# Side-chain recognition between a minibinder and a DUF192 protein

The site on the DUF192 domain-containing protein from Candidatus Gottesmanbacteria posed a problem of mixed chemistry. A strand offered backbone groups for hydrogen bonding, while aromatic and aliphatic side chains lay among charged ones along it and in the surrounding loops. A partner had to cover nonpolar surface while compensating any polar groups that it deprived of water.

The target sequence was: MFIFLAVLLFVFYFTRSNKNPTSVVTINDKNISVEVADTDEERTRGLSGRKSLEENHGMLFIFPQKSIQRFWMKDMNFPIDIVWIDGDKIVGFDEYIPPEGSTPQKIYSSPLPVNKVLELPSGTVEDIKIKKGDKLILSLSS

The starting design, a largely helical minibinder of 63 residues, was: MDEKLARLIRENPELKELFDKHGRSHNTATVVKVLSKYLEKNDDPEVRALYEEFKEQYEKEQQ

In silico complex, binder last:
């Protein structure tokens, strides 16, 4: 009986904590669980080497200063969408970006200086109908 | 300017190696820094011209 209760508590705790270990992004009333990359090491690593992203999951890059951000698909293994964000405002996006090998073929740039970049599974921008000017709400756990 | 940068990186293994150290994202300050570092060892007029373009962009971003 006691062991059964401990298993139930573990399952409850585990399922509760799997929703979003760090943050949730809301766009158009849709919640996206994100890993936040806001240190140099985290941003450098990004999604490189991963096999896929789960549905309704993404990575939010946070930069200390606004700049034109340039991303390439070196060492990526799956296609993505990129959303360019100035403060809480979506200023652009690039959709259905194919993975590339070790040598970049294309650089994807923000249309103006931004301080956040959201990487999503390919097709998410279309699925949740993201438009330029939409607001992003970030709910940090800390 | 981004197409020119991408082409130069594809054609130039030394330049690619310098950019690889910064992972998948490169802001304007990083591009300026990497191109400047490359130019310290290499007299390359095309890279120098691109460096000047990115310096101008960096200055505009500071406004």
């Amino acid at each position: 009986m006691f062991i059964f209760l401990a298993v139930l508590l573990f399952v409850f705790y585990f399922t509760r904590s799997n929703k979003n270990p760090t943050s949730v992004v809301t766009i158009n009333d849709k919640n996206i669980s994100v890993e936040v990359a806001d240190t140099d090491e985290e941003r450098t690593r990004g999604l490189s080497g991963r096999k896929s992203l789960e549905e309704n999951h993404g990575m939010l890059f946070i930069f200390p200063q606004k700049s034109i951000q340039r991303f390439w698909m070196k060492d990526m293994n799956f296609p993505i969408d990129i959303v360019w964000i100035d403060g809480d405002k979506i200023v652009g996006f690039d959709e259905y970006i194919p993975p590339e090998g070790s040598t970049p073929q294309k650089i994807y740039s923000s249309p103006l200086p931004v301080n956040k970049v959201l990487e999503l599974p390919s097709g998410t921008v279309e699925d949740i109908k993201i438009k330029k000017g939409d607001k992003l709400i970030l709910s940090l756990s800390s | 300017m981004d197409e020119k940068l991408a082409r130069l990186i594809r054609e130039n293994p030394e330049l690619k190696e310098l950019f690889d150290k910064h992972g998948r994202s490169h802001n304007t300050a990083t591009v300026v820094k990497v191109l400047s570092k490359y130019l310290e060892k290499n007299d390359d007029p095309e890279v120098r011209a691109l460096y000047e373009e990115f310096k101008e962009q960096y200055e505009k971003e500071q406004q």

All structures and outcomes were computed rather than measured, with each replacement judged by how a structure prediction rated the interface. Every trial altered the template, meaning the best design up to that point.

Trial 1. H26Y, in the binder's short strand, was expected to make little difference. The histidine had paired its backbone with target R70 and rested against target W72. Tyrosine did both and also leaned on R70. Backbone pairing was open to either residue, which may explain the tie, and the starting design remained the template.

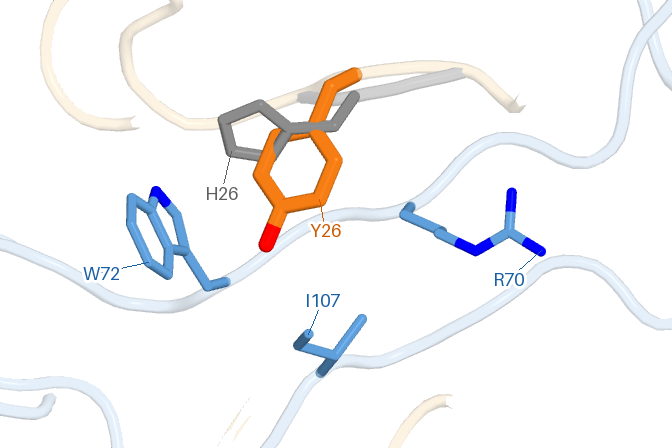
The H26Y replacement beside target R70, W72 and I107, with the old side chain in gray, the new one in orange and target residues in blue. Only one of the repeated predictions is pictured each time, with dashes for its possible hydrogen bonds; the description keeps to bonds found in a majority of the models.

Trial 2. E61Q, in the fourth helix, was expected to hurt. Glutamate had lain against target S67 and I68, forming hydrogen bonds to the serine and to the isoleucine backbone. Glutamine retained only the bond to S67. A carboxylate accepts hydrogen bonds at both oxygens and probably suited this spot better than an amide, so glutamate stayed.

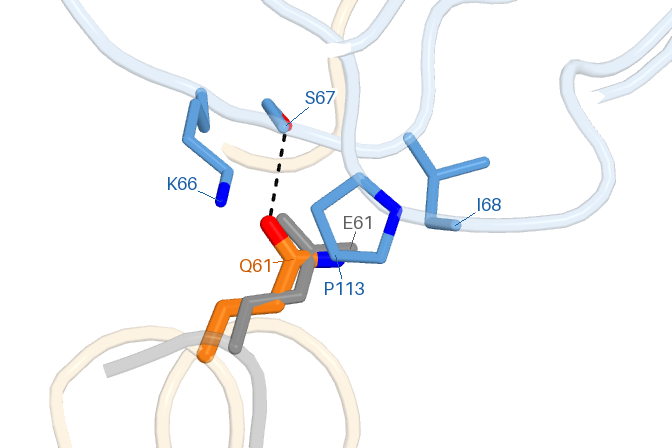
The E61Q replacement with target K66, S67, I68 and P113.

Trial 3. A6I, in the first helix, was expected to help. Alanine had reached only target I107, whereas isoleucine also met W72, P104, Q105 and K106. The larger hydrocarbon appeared to fill space left vacant by the methyl group, outweighing the contacts lost between binder I9 and target P104 and between binder K16 and target T103. A6I entered the template.

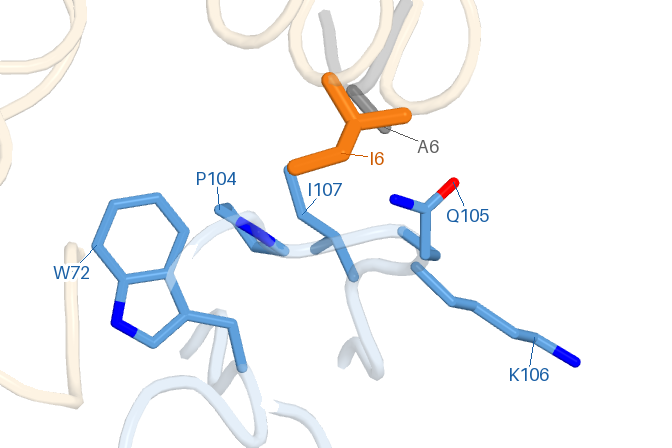
The A6I replacement among target W72, P104, Q105, K106 and I107.

Trial 4. In the binder's strand, S25I was expected to hurt severely. Serine had touched target F71, and isoleucine added F61, F63, Q69 and V117. Although binder R24 gained a hydrogen bond to target S48, it lost one to the backbone of target W72, and binder G23 lost its backbone bond to W72. The branched side chain may have entered the aromatic cluster only by displacing the adjoining binder loop. It was not kept.

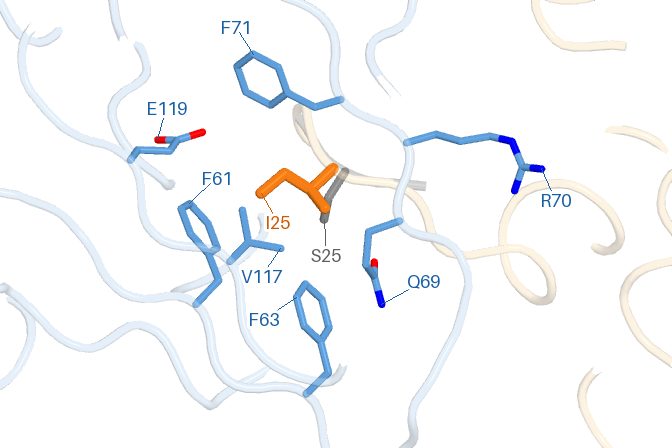
The S25I replacement with target F61, F63, Q69, F71 and V117.

Trial 5. F19L, in the second helix, was expected neither to help nor to hurt. Leucine lay against target W72 as phenylalanine had, suggesting that this contact did not require a ring. Shifts elsewhere ran both ways: binder T28 gained a hydrogen bond to target S67, for example, while binder R10 lost one to the backbone of target Q105. The template was unchanged.

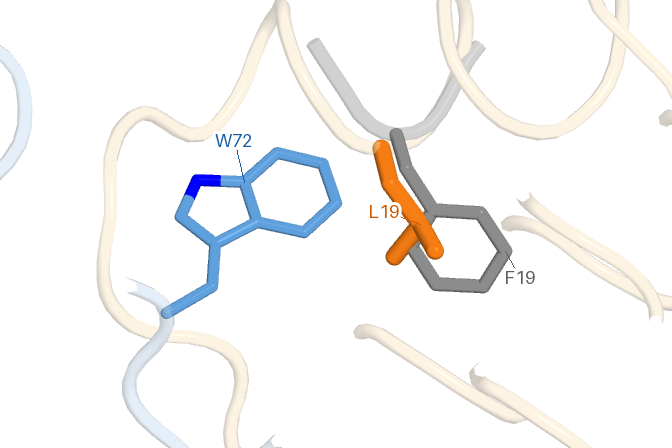
The F19L replacement next to target W72.

Trial 6. K16L, also in the second helix, was expected to help. Lysine had contacted target K74 and P104 and bonded to the backbone of target S102, but it held its positive charge near that of K74. Leucine gave up the hydrogen bond, kept the nonpolar contacts and reached target W72. Relief of repulsion and better cover for the tryptophan plausibly both contributed, even though binder D20 now lay near the like charge of target D75. The template became A6I/K16L.

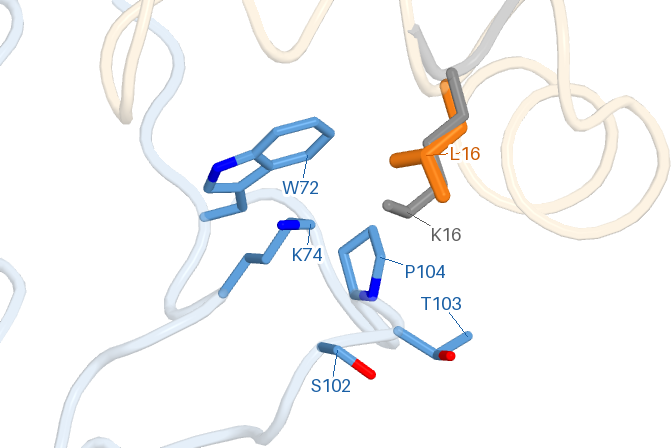
The K16L replacement with target W72, K74, S102, T103 and P104.

Trial 7. S25I, repeated on the new template, was expected to hurt. Isoleucine again extended beyond target F71 to F61, F63 and Q69, and the backbone hydrogen bond from binder G23 to target W72 again disappeared. This time binder R24 kept its bonds, perhaps accounting for the smaller penalty. Serine was retained.

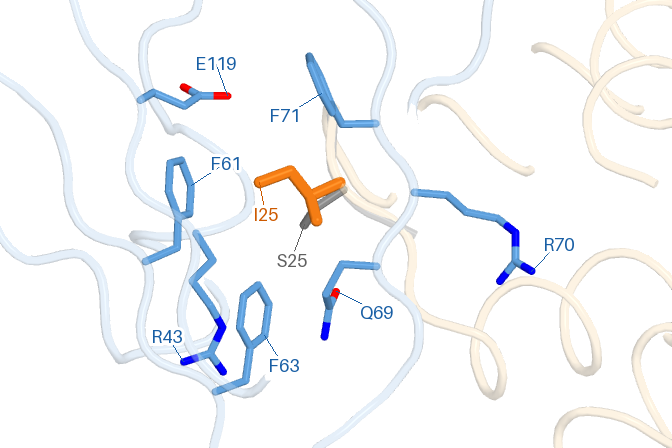
The S25I replacement near target F61, F63, Q69 and F71.

Trial 8. D2E, at the start of the first helix, was expected to be neutral. Both acids formed a salt bridge with target R70 and touched target I107, while a hydrogen bond to target S109 gave way to simple contact. The preserved charge pairing apparently tolerated the extra methylene, and the template kept aspartate.

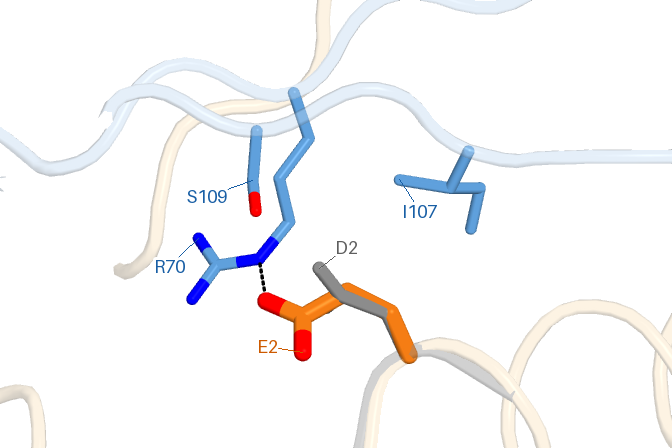
The D2E replacement with target R70, I107 and S109.

Trial 9. G23L, in the loop leading into the binder's strand, was expected to hurt greatly. Leucine touched target T44 but forfeited glycine's backbone hydrogen bond to target W72. Binder D20 and H26 also ceased to rest against target K74 and W72, respectively. Glycine can adopt backbone angles that strain other residues, and the loop may have depended on that freedom. The replacement was dropped.

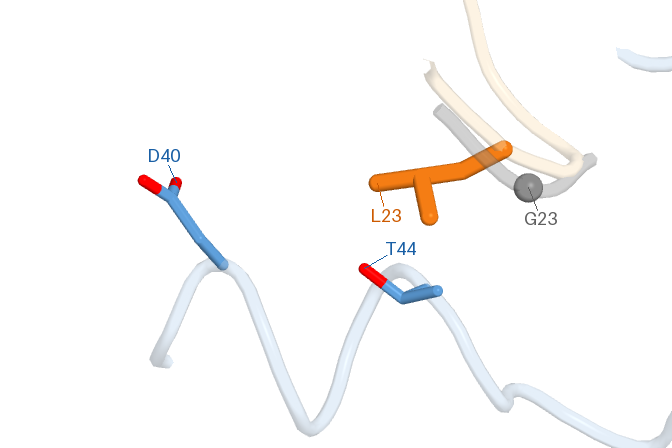
The G23L replacement beside target D40 and T44.

Trial 10. No appreciable change was expected from D20N, in the second helix. Aspartate had formed a salt bridge with target K74 while sitting near the negative charge of target D75. Asparagine made a hydrogen bond to K74 instead. Losing an attraction and a repulsion together may have left the balance even, and aspartate stayed.

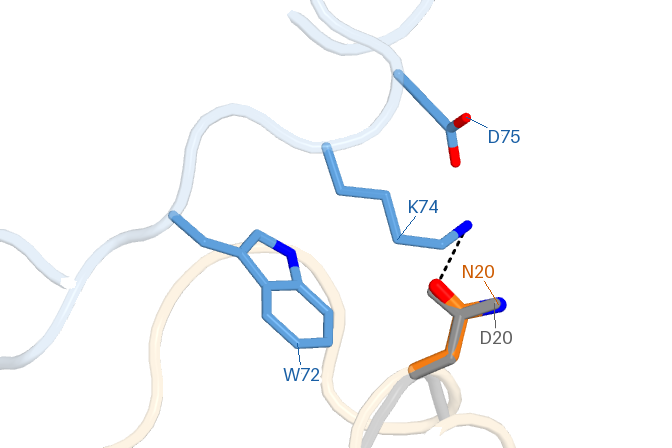
The D20N replacement with target W72, K74 and D75.

Trial 11. S36A, in the third helix, was expected to have little effect. Neither serine nor alanine made any lasting contact with the target, so the interface presumably had no use for the hydroxyl. The replacement was not carried forward.

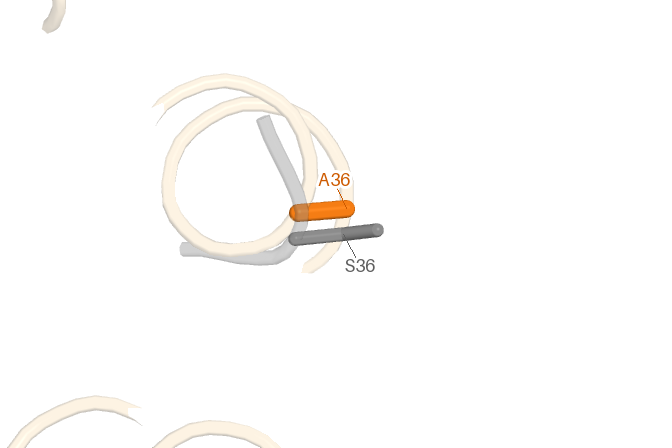
The S36A replacement, with no target residue near enough to be drawn.

Trial 12. In the first helix, L5Y was expected to hurt. Tyrosine preserved leucine's contact with target I107 and added target R70, while binder S25 gained a hydrogen bond to target Q69. However, binder I6 parted from target Q105, and binder G23 lost its bond to target W72. The bulky ring may have shifted the seating of the whole binder, and leucine remained.

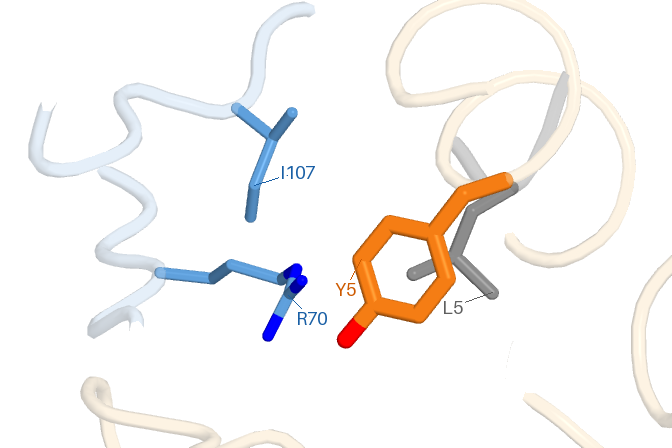
The L5Y replacement next to target R70 and I107.

Trial 13. F54Y, in the fourth helix, was expected to leave binding much as it was. Either ring lay against target R70, and the added hydroxyl found no hydrogen-bonding partner on the target. The shared ring seemed to supply the contact, and the template kept phenylalanine.

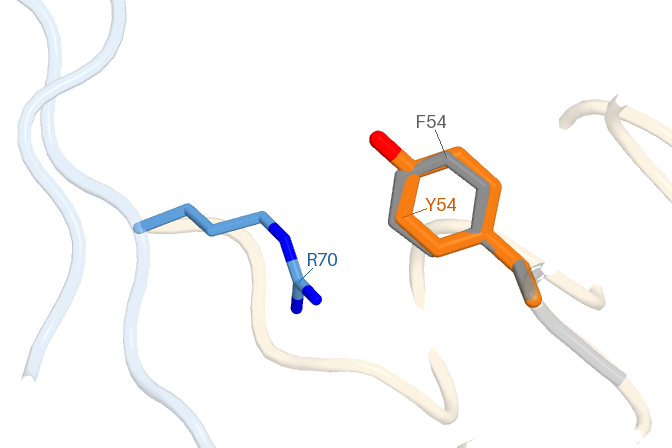
The F54Y replacement beside target R70.

Trial 14. L16R was expected to hurt. Leucine had nestled from the second helix against target W72, K74 and P104, whereas arginine merely grazed target T103 and P104. Both positively charged residues examined here had thus fared worse than leucine, consistent with a preference for uncharged hydrocarbon beside a tryptophan and a lysine. Leucine was retained.

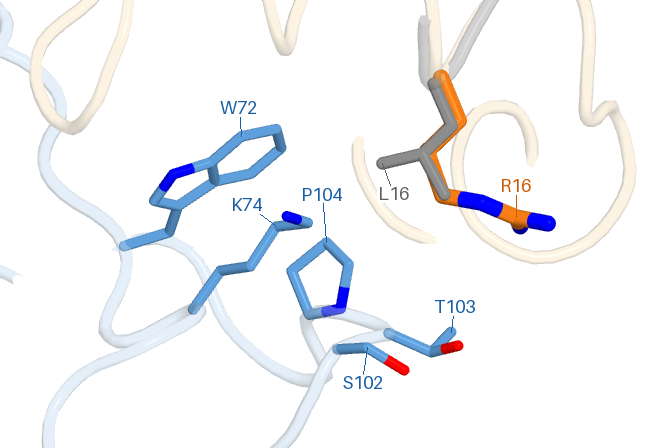
The L16R replacement with target W72, K74, S102, T103 and P104.

Trial 15. I6L was expected to bring neither gain nor loss. Leucine covered the same target loop as isoleucine, from P104 to I107, while nearby binder R10 rearranged its hydrogen bonds to that loop. The position of the side-chain branch seemed to matter little, and isoleucine stayed.

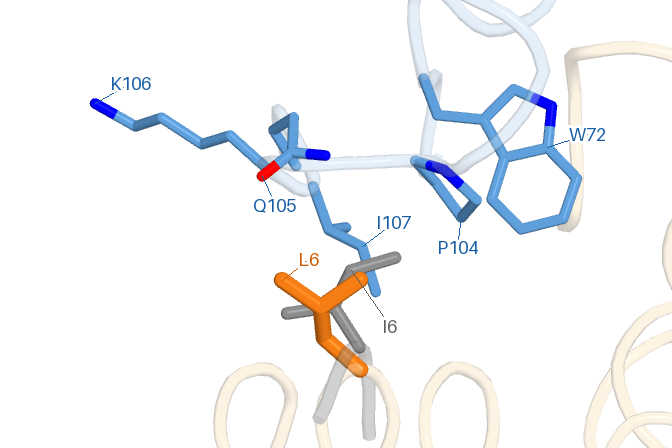
The I6L replacement among target W72, P104, Q105, K106 and I107.

Trial 16. R24W, in the loop before the binder's strand, was expected to hurt badly. Arginine had paired its backbone with target W72, made a further hydrogen bond to that residue's backbone and formed a salt bridge with target E119. Tryptophan still touched target F71 and M76 and added G46 and F61, but it lost the bonds to W72 and replaced the salt bridge with a hydrogen bond. The new surface apparently could not repay those polar losses, and arginine was kept.

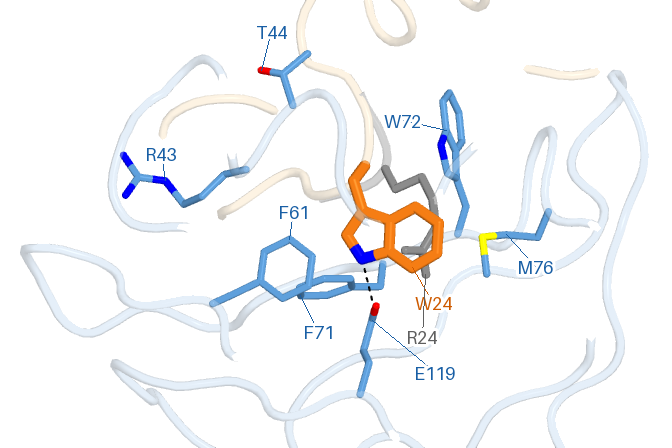
The R24W replacement with target F61, F71, W72, M76 and E119.

Trial 17. F19Y, in the second helix, was expected to help. Tyrosine rested on target W72 just as phenylalanine had, so its own contacts did not explain the gain. Elsewhere, binder R24 acquired a backbone hydrogen bond with target T44, and binder D20 and S25 met target W72 and F63, respectively. Binder I9, R10 and L16 gave up some contact. A subtle reseating may have been responsible, and F19Y joined the template.

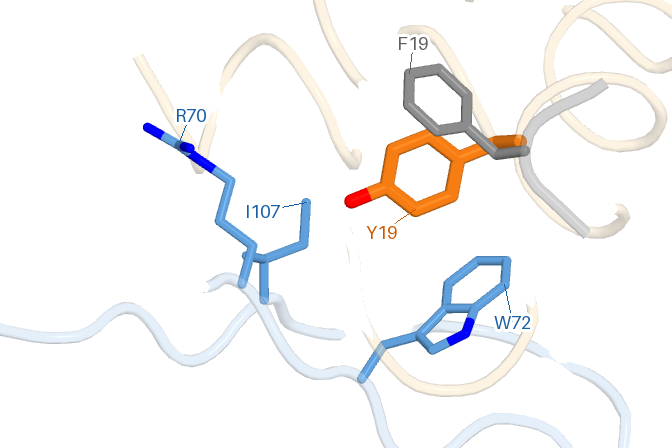
The F19Y replacement near target R70, W72 and I107.

Trial 18. Little change was expected from I6M. Methionine matched isoleucine's contacts with target W72 and the loop from P104 to I107, again suggesting that nonpolar bulk counted for more here than exact shape. The template kept isoleucine.

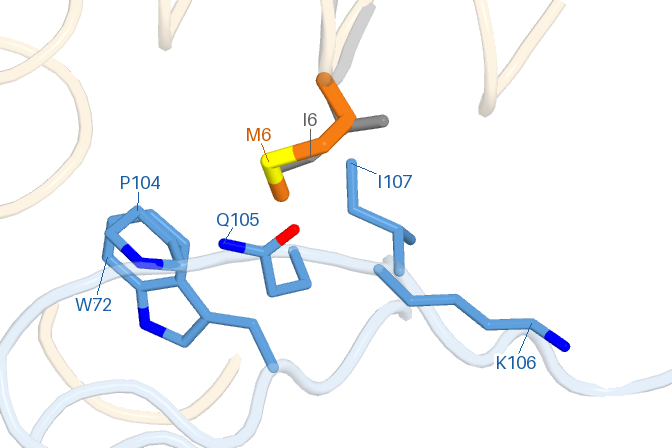
The I6M replacement with target W72, P104, Q105, K106 and I107.

Trial 19. V31F, in the third helix, was expected to hurt severely. Valine had only brushed target R70, and phenylalanine pressed against it. Binder I9, R10 and L16 recovered earlier contacts, but binder I6 left target W72, and binder R24 lost its backbone bond with target T44 and its contact with target F71. The ring may have acted as a wedge that tilted the binder. It was not adopted.

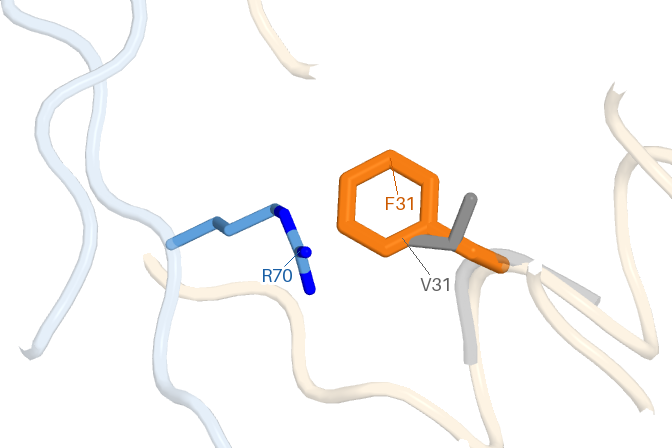
The V31F replacement beside target R70.

The best design overall carried A6I/K16L/F19Y. Its interface was modelled with confidence, and it was predicted to be far better than the starting design.

Its sequence was: MDEKLIRLIRENPELLELYDKHGRSHNTATVVKVLSKYLEKNDDPEVRALYEEFKEQYEKEQQ

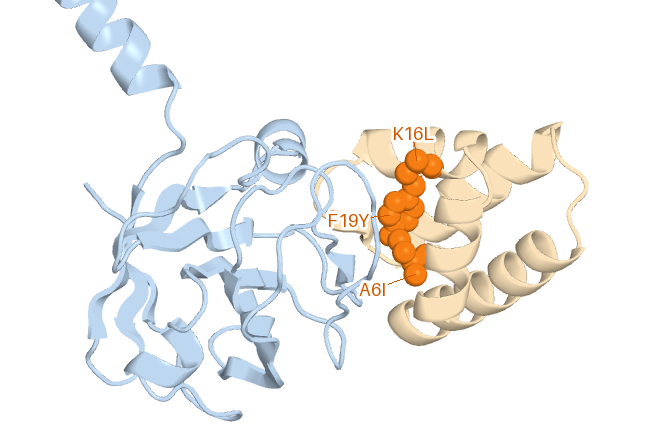
The whole final complex, with the target in pale blue, the binder in pale orange and the side chains that differ from the start as orange spheres.

Taken together, the predictions favored a binder that hydrogen-bonded along target R70 to W72 and set nonpolar side chains around W72 and the loop from P104 to I107. Binder residues 23 to 26 supplied the central bonds, with glycine preferred at 23, arginine at 24 to reach target E119, and a small serine at 25, while either histidine or tyrosine served at 26. Binder position 6 called for a sizable hydrophobic side chain, with isoleucine, leucine and methionine about equal. Position 16 did best with leucine and position 19 with tyrosine. Toward the edges, the predictions favored glutamate at binder position 61, beside target S67 and I68, and accepted either acid at position 2, opposite target R70.

The replacements to avoid, by the same predictions, were a positive charge at binder position 16, the amide at 61, and the bulkier or aromatic residues tried at 5, 23, 24, 25 and 31. Each of those larger side chains found new target surface to touch, yet each came with the loss of a hydrogen bond from binder G23 or R24. Added hydrophobic contact was expected to help only where the bonds of that loop survived.